Side-chain swaps in a nanobody against RraB

How does a binder grip a surface where greasy side chains lie close to charged and polar ones? It has to shield the first kind from water while offering partners to any of the second kind that it covers. The site on ribonuclease E inhibitor RraB, from the Terrabacteria group, poses this problem to a nanobody. All structures and binding effects here are inferred by computation, not observed.

Target sequence: MSWLSKVLGGSKKQPSQQAAKGSLDQATLGQLARAGADLGKATDVVNYLYLPDEALAQEAGLELRSAGFAVQVRPAAKGPTWLARANKDMIPTAANIQQMREQFEGLASRLGGEYDGWEAAITR

Starting nanobody: DVQLVESGGGLVQPGGSLRLSCAASGFTISDYTMGWFRQAPGKEREFIGGIVLGSDSTYYAVSVKGRFTISRDNSKNTLYLQMNSLRPEDTAVYYCAATKLFGTVRPWSFDYWGQGTLVTVSS

Predicted complex (target, then binder):
């Protein structure tokens, strides 16, 4: 979740899973562009994946590193879960973000975790 | 040699005010999203507010909104936290932090951290 959805957002209905996630990603890309990002340039994109324990987070980390991500594994700030924080430089097109989301959601489903979305640096 | 150094913590009575400073070196603070976090004894680190890179837009956690104000002085490369109407539950170690990411509240999104400054609100 970006700070904009936590600070400025209102109530959300629970739309269809695919449509809701596509809308959230498009909104995030729009906010980046309004902040001055050139969405045609590579930028640091960071993903947040939570796993039930450290062993599963390290397992997710190995797979994500093989896919080209830099990964830090840490205990979650709240609760008993563990964070796999995974980042790499990528061009944040809608298609690239959709493919990335599918990868993280697939990994979350296989390992019993939860994908908490992405954030990006501004590259102009 | 990136460094963030907080100062201005101390003992203050309930209802009082305090201004914290965060002096930055090794980078230009206007190129970063800057945040303030706090950690009370036995509790998890909590985001309290930030200022978005490339602008003067500030954002706050609900628990401090209306009482705390974030500002920066780019000529001194320093971030400020003005805390008003302080309550005992504001007692914590206060940290400033910096990231290149757009507008985050996640502690793990911040790359640089200060050492913290203690604020005690007590009669």
């Amino acid at each position: 979740m970006s700070w904009l959805s936590k600070v400025l957002g209102g109530s959300k209905k629970q739309p269809s899973q695919q449509a809701a996630k596509g809308s959230l990603d498009q909104a995030t890309l729009g906010q980046l562009a309004r902040a001055g990002a050139d969405l045609g340039k590579a930028t640091d994109v960071v993903n947040y994946l939570y796993l039930p324990d450290e062993a599963l987070a390290q397992e997710a980390g190995l797979e994500l590193r093989s896919a080209g991500f830099a990964v830090q594994v840490r205990p979650a700030a709240k609760g008993p879960t563990w964070l796999a924080r995974a980042n790499k430089d990528m061009i944040p097109t809608a298609a690239n973000i959709q493919q990335m989301r599918e990868q993280f959601e697939g990994l979350a489903s296989r390992l019993g975790g939860e994908y908490d979305g992405w954030e990006a640096a501004i590259t102009r | 040699d990136v460094q963030l150094v907080e100062s201005g913590g101390g003992l203050v009575q309930p209802g009082g005010s305090l201004r914290l400073s965060c002096a930055a070196s090794g980078f230009t603070i206007s190129d970063y999203t800057m945040g303030w976090f706090r950690q009370a004894p036995g509790k998890e680190r909590e985001f309290i507010g930030g200022i978005v890179l490339g602008s003067d837009s500030t954002y706050y956690a609900v628990s401090v909104k209306g009482r705390f104000t974030i500002s920066r002085d780019n000529s001194k490369n320093t971030l400020y936290l003005q805390m008003n109407s302080l309550r005992p539950e504001d007692t914590a170690v206060y940290y400033c932090a910096a990231t290149k990411l757009f507008g985050t509240v996640r502690p793990w999104s911040f790359d640089y951290w200060g050492q913290g400054t203690l604020v005690t609100v007590s009669s």

Each round makes one or more swaps in the incumbent, the best nanobody so far. CDR2 and CDR3 are two of its binding loops.

1. In the binder's CDR3, Leu101 rests on target Val46, Ala120 and Ala121. Binder Phe102 lies against target Trp3, Leu32, Ala35 and Ile122, and binder Arg106 forms salt bridges with target Asp116 and Glu119. Would Leu101Trp, Phe102Val and Arg106Tyr together tighten or loosen the grip? Result: Loosen it, by prediction, so the starting design stays. The variant has no reliable docked position. Crowding, a smaller nonpolar surface and the lost charge could each contribute.

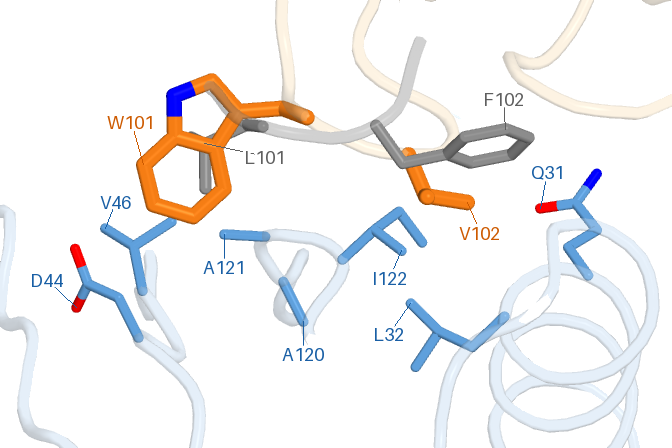
Leu101Trp and Phe102Val near target Leu32, Val46 and Ile122, with old side chains gray, new ones orange and target residues blue. Each close-up shows one of several predicted models, with close polar atoms joined by dashes; only those that persist from model to model count as bonds in the text.

2. Binder Leu101 covers the nonpolar patch at target Val46, binder Arg106 pairs with two target acids, and binder Asp111 grazes target Arg85. Do Leu101Glu, Arg106Ile and Asp111Glu compromise recognition? Result: Yes, predicted recognition is severely compromised. The new contacts are uncertain, but putting a charge on a greasy patch while removing salt bridges is plausibly costly twice over.

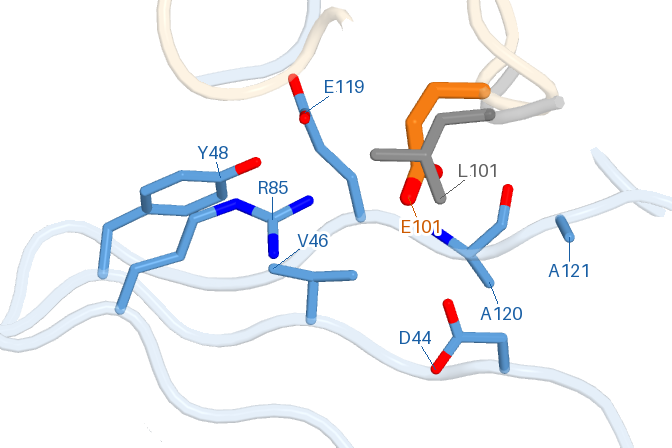
Leu101Glu, overlaid on the earlier design's pose, near target Val46, Glu119 and Ala120.

3. Leu101Val alone shortens the side chain that meets target Val46, Ala120 and Ala121. Can this variant out-bind the incumbent? Result: No, it is predicted to fall short. The model settles on no clear arrangement. Valine is still hydrophobic but branches closer to the backbone, so the patch probably needs leucine's reach and shape too.

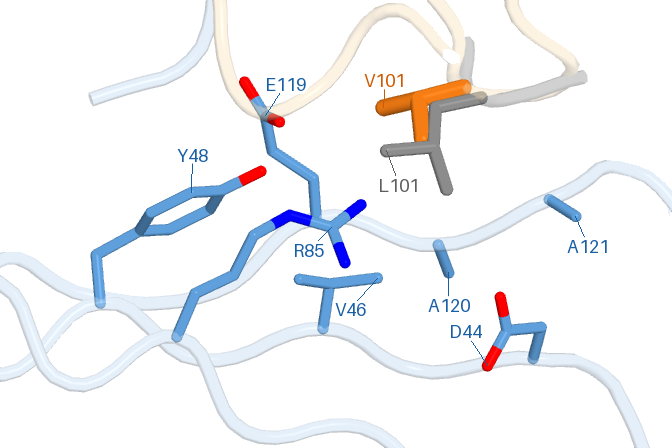
Leu101Val, superimposed on the earlier pose, beside target Val46, Ala120 and Ala121.

4. In CDR2, Val52 has no lasting target contact and Tyr59 touches target Trp3. In CDR3, Phe102 fits among target Trp3, Leu32, Ala35 and Ile122. What do Val52Phe, Tyr59Ile and Phe102Val do to binding? Result: They weaken predicted binding. With no dependable structure, blame cannot be assigned, though valine is unlikely to span the surface that the phenylalanine ring covers.

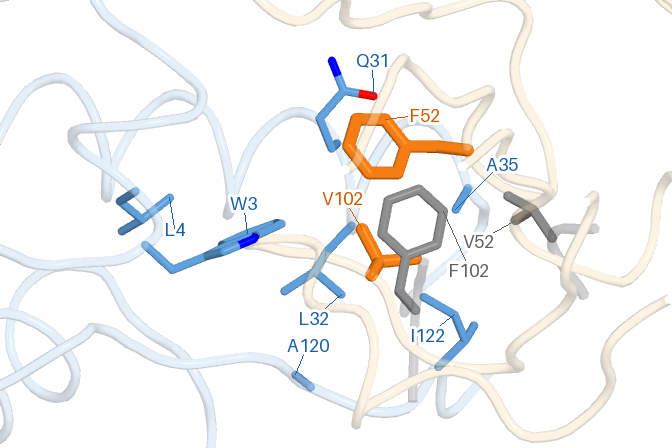
Phe102Val and Val52Phe with target Trp3, Leu32, Ala35 and Ile122.

5. Ser109, in CDR3, hydrogen-bonds to target Tyr48 and Glu119. Would Ser109His tighten or loosen the grip? Result: Loosen it greatly, according to the prediction. The variant cannot be placed with confidence. An imidazole ring needs much more room than a hydroxyl, and this spot may have none to spare.

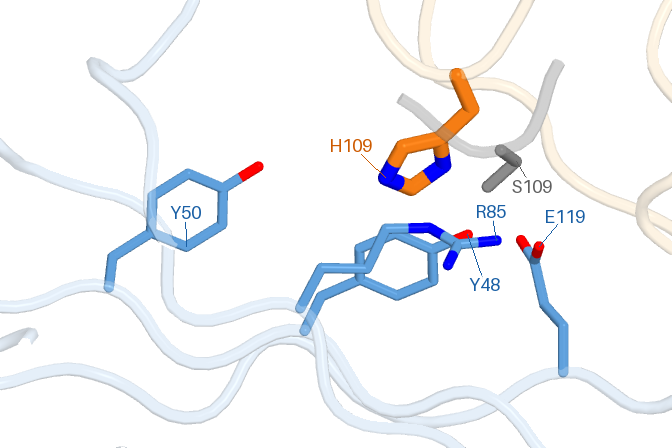
Ser109His beside target Tyr48, Arg85 and Glu119.

6. Ser109Tyr keeps a hydroxyl at the position that bonds to target Tyr48 and Glu119, now mounted on a ring. Does it compromise recognition? Result: Yes, computed recognition suffers badly. No trustworthy complex emerges. As with histidine, bulk is the likely problem, and keeping the functional group does not make up for it.

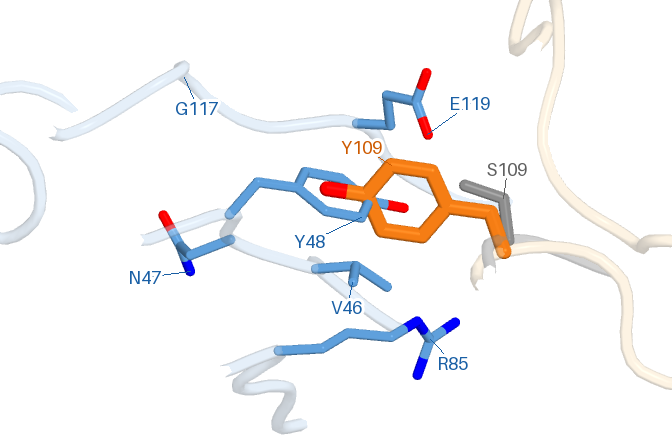
Ser109Tyr, laid over the earlier pose, among target Val46, Tyr48, Arg85 and Glu119.

7. Gly54, in CDR2, has no side chain and makes no consistent contact with the target. Can the Gly54Tyr variant out-bind the incumbent? Result: Yes, it is predicted to, and it becomes the new incumbent. The tyrosine lies against target Ile122 and Arg124. An aromatic ring suits both a branched hydrocarbon and the long side chain of arginine, so the gain probably comes from widening the interface.

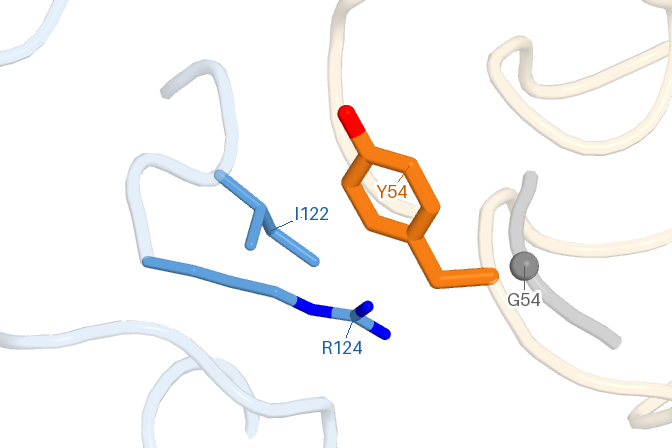
Gly54Tyr with target Ile122 and Arg124.

8. In the incumbent's CDR3, Leu101 sits on target Val46, Ala120 and Ala121, while Gly103 brushes target Trp3. Binder Arg106 pairs with target Asp116 and Glu119. What do Leu101Phe, Gly103Leu and Arg106Gln do to binding? Result: They sharply weaken modelled binding. The bound geometry is unresolved. Neutral glutamine cannot form salt bridges, and the two enlarged residues may distort the loop, but these effects cannot be separated.

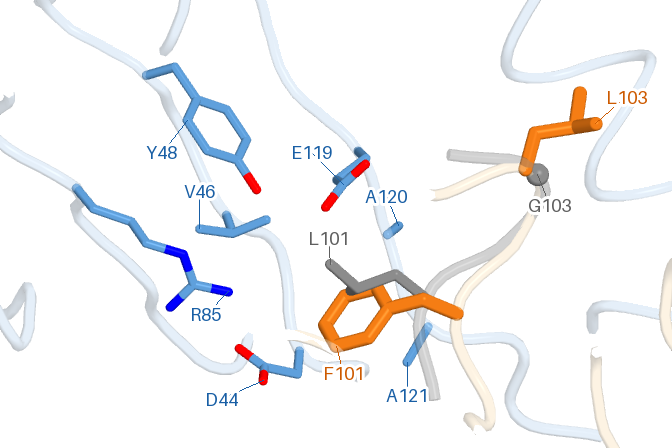
Leu101Phe and Gly103Leu near target Val46, Tyr48 and Ala120.

9. Besides its salt bridges, binder Arg106 leans on target Met1, Tyr48 and Glu119 and hydrogen-bonds to the backbone of target Asp116. Would Arg106Met alone tighten or loosen the grip? Result: Loosen it, by a wide computed margin. The new contacts cannot be read reliably. Methionine keeps much of arginine's length, which suggests that the charged, hydrogen-bonding tip is what matters.

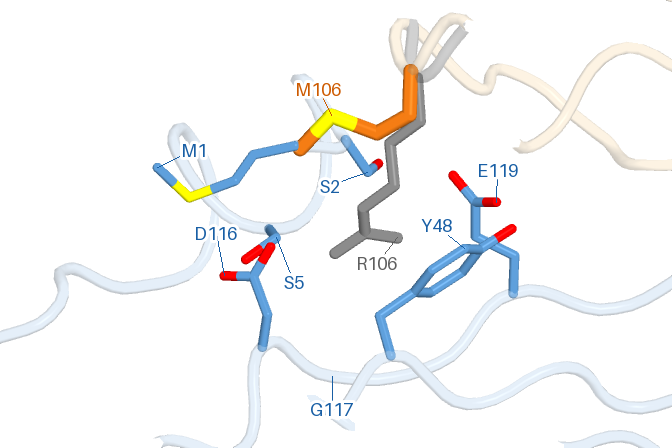
Arg106Met, set onto the earlier pose, near target Tyr48, Asp116 and Glu119.

10. Binder Tyr59 and Val105 both touch target Trp3, and binder Ser109 bonds to target Tyr48 and Glu119. Do the conservative swaps Tyr59Phe, Val105Ile and Ser109Thr compromise recognition? Result: Yes, recognition is expected to be heavily compromised. The model finds no convincing fit. Threonine's extra methyl could crowd position 109, as the rings seem to, although the other two swaps may share the blame.

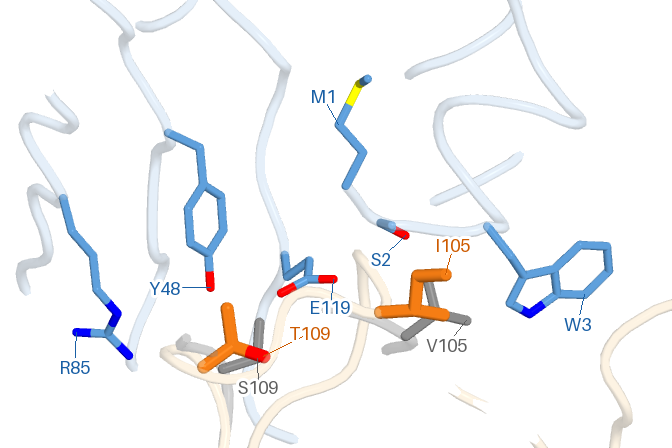
Val105Ile and Ser109Thr, overlaid on the earlier pose, with target Trp3, Tyr48 and Glu119.

11. Arg106Leu puts a branched hydrocarbon where arginine meets target Met1, Tyr48, Asp116 and Glu119. Can this variant out-bind the incumbent? Result: No, it falls far short in the prediction. Its placement is uncertain, but the outcome echoes methionine: a nonpolar side chain apparently cannot replace a cation beside two carboxylates.

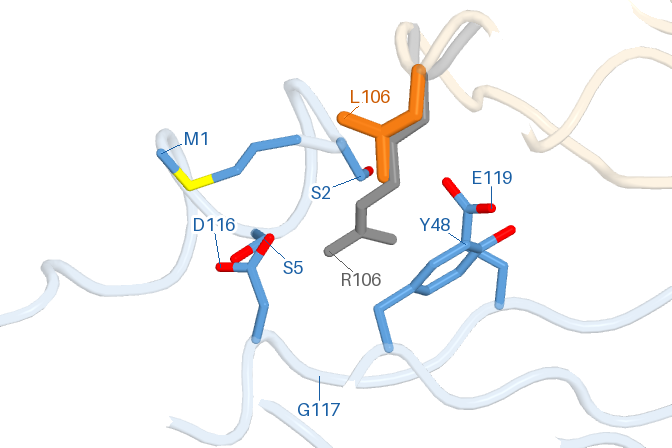
Arg106Leu, superimposed on the earlier pose, near target Tyr48, Asp116 and Glu119.

12. Ser109Gly removes the side chain that hydrogen-bonds to target Tyr48 and Glu119. What does it do to binding? Result: It greatly strengthens predicted binding and joins Tyr54 in the incumbent. The glycine only skims target Tyr48, but its neighbours' contacts change. Binder Leu101 trades target Ala121 for Glu119, binder Pro107 reaches target Ala77, and binder Trp108 gains a hydrogen bond to the backbone of target Pro75. Binder Val105 stops resting on target Trp3. Less bulk or more backbone freedom probably lets CDR3 settle better, outweighing the lost hydrogen bonds.

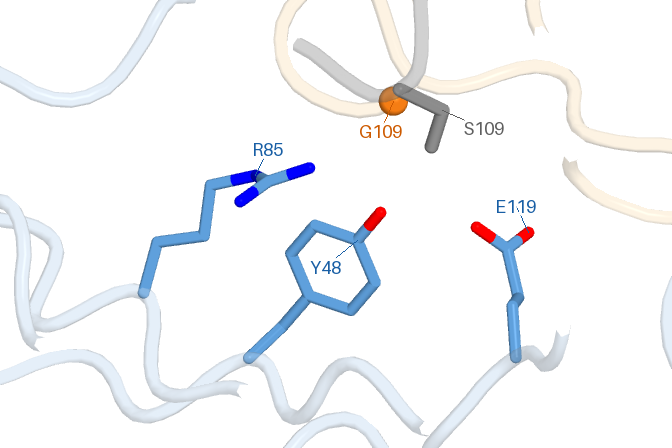
Ser109Gly with target Tyr48, Arg85 and Glu119.

13. Leu53, in CDR2, touches target Ile122. Binder Phe102 now nestles against target Gln31, Leu32, Ala35 and Ile122, its backbone bonded to that of target Ala120, while binder Gly103 has no stable partner. Would Leu53Trp, Phe102Asn and Gly103Val tighten or loosen the grip? Result: Loosen it drastically, in the model. No well-defined complex is obtained. Small, polar asparagine seems a poor match for a mostly hydrophobic surface, though this round does not isolate it.

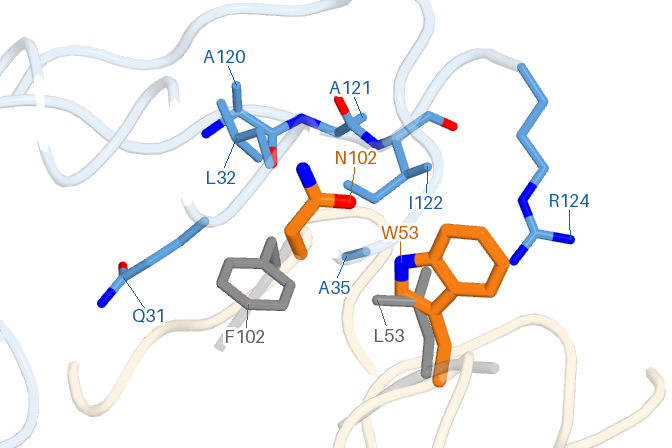
Phe102Asn and Leu53Trp, laid over the earlier pose, with target Gln31, Leu32, Ala35 and Ile122.

14. In CDR3, Thr104 hydrogen-bonds to target Glu119, Val105 just reaches the same residue, and Pro107 rests on target Ala77. Do Thr104Ser, Val105Glu and Pro107Val compromise recognition? Result: No, predicted recognition improves, and all three enter the incumbent. Each new residue keeps its predecessor's contact, and binder Arg106 fits more closely against target Glu119. These modest changes do not clearly explain the gain, and no single swap can claim it.

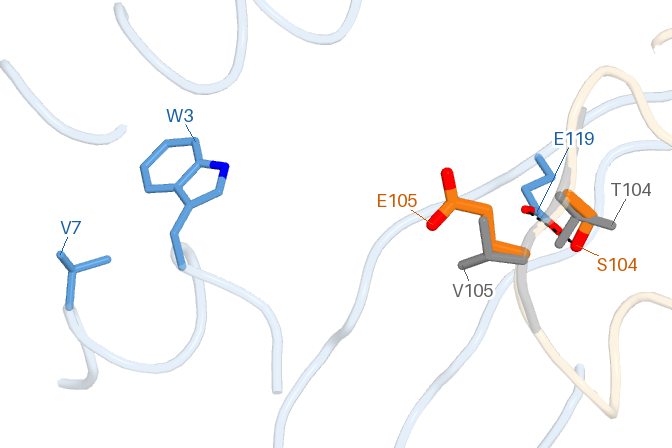
Val105Glu and Thr104Ser near target Trp3, Val7 and Glu119.

15. Binder Tyr54 lies on target Ile122 and Arg124, and binder Phe102 on target Gln31, Leu32, Ala35 and Ile122. Binder Gly109 grazes target Tyr48 and Glu119. Can a variant with Tyr54Glu, Phe102Met and Gly109Val out-bind the incumbent? Result: No, it is computed to fall far short. Its contacts are undetermined. It gives up two aromatic rings and returns bulk to position 109, any of which could hurt.

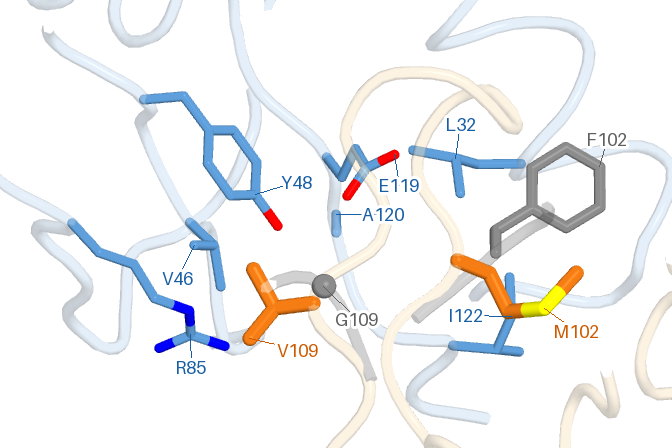
Phe102Met and Gly109Val, set onto the earlier pose, with target Leu32, Tyr48, Glu119 and Ile122.

The best-ranked design is that of round 14, carrying Gly54Tyr, Thr104Ser, Val105Glu, Pro107Val and Ser109Gly. It is predicted to bind far better than the start, and its interface is modelled with confidence.

Final sequence: DVQLVESGGGLVQPGGSLRLSCAASGFTISDYTMGWFRQAPGKEREFIGGIVLYSDSTYYAVSVKGRFTISRDNSKNTLYLQMNSLRPEDTAVYYCAATKLFGSERVWGFDYWGQGTLVTVSS

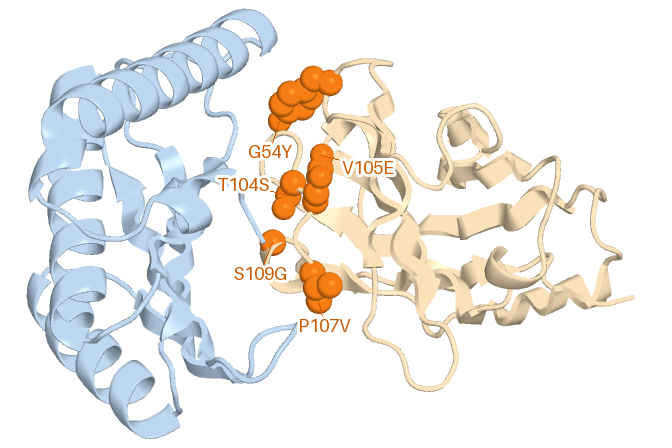
The whole final complex, with the target pale blue, the binder pale orange and side chains that differ from the start as orange spheres.

What does this target want from a binder? The predictions favor a CDR3 that answers both chemistries of the site. For the nonpolar part, they favor leucine at 101, over target Val46 and Ala120, where even valine does worse. They also support keeping phenylalanine at 102, against target Leu32, Ala35 and Ile122, although it is only ever replaced alongside other swaps. For the acidic part, they favor arginine at 106, bridging target Asp116 and Glu119, with a small hydroxyl-bearing residue at 104 also bonding to target Glu119.

Around this core, the predictions favor glycine at 109 and tyrosine at 54, which joins binder Leu53 on target Ile122. In the final model, binder Trp108 lies on target Arg74 and Leu83, binder Val107 on target Ala77, and the framework's Glu44 on target Lys78, though none is tested alone. The swaps to avoid, by prediction, are those that neutralize position 106, reshape the hydrophobic pair at 101 and 102, or add bulk at 109.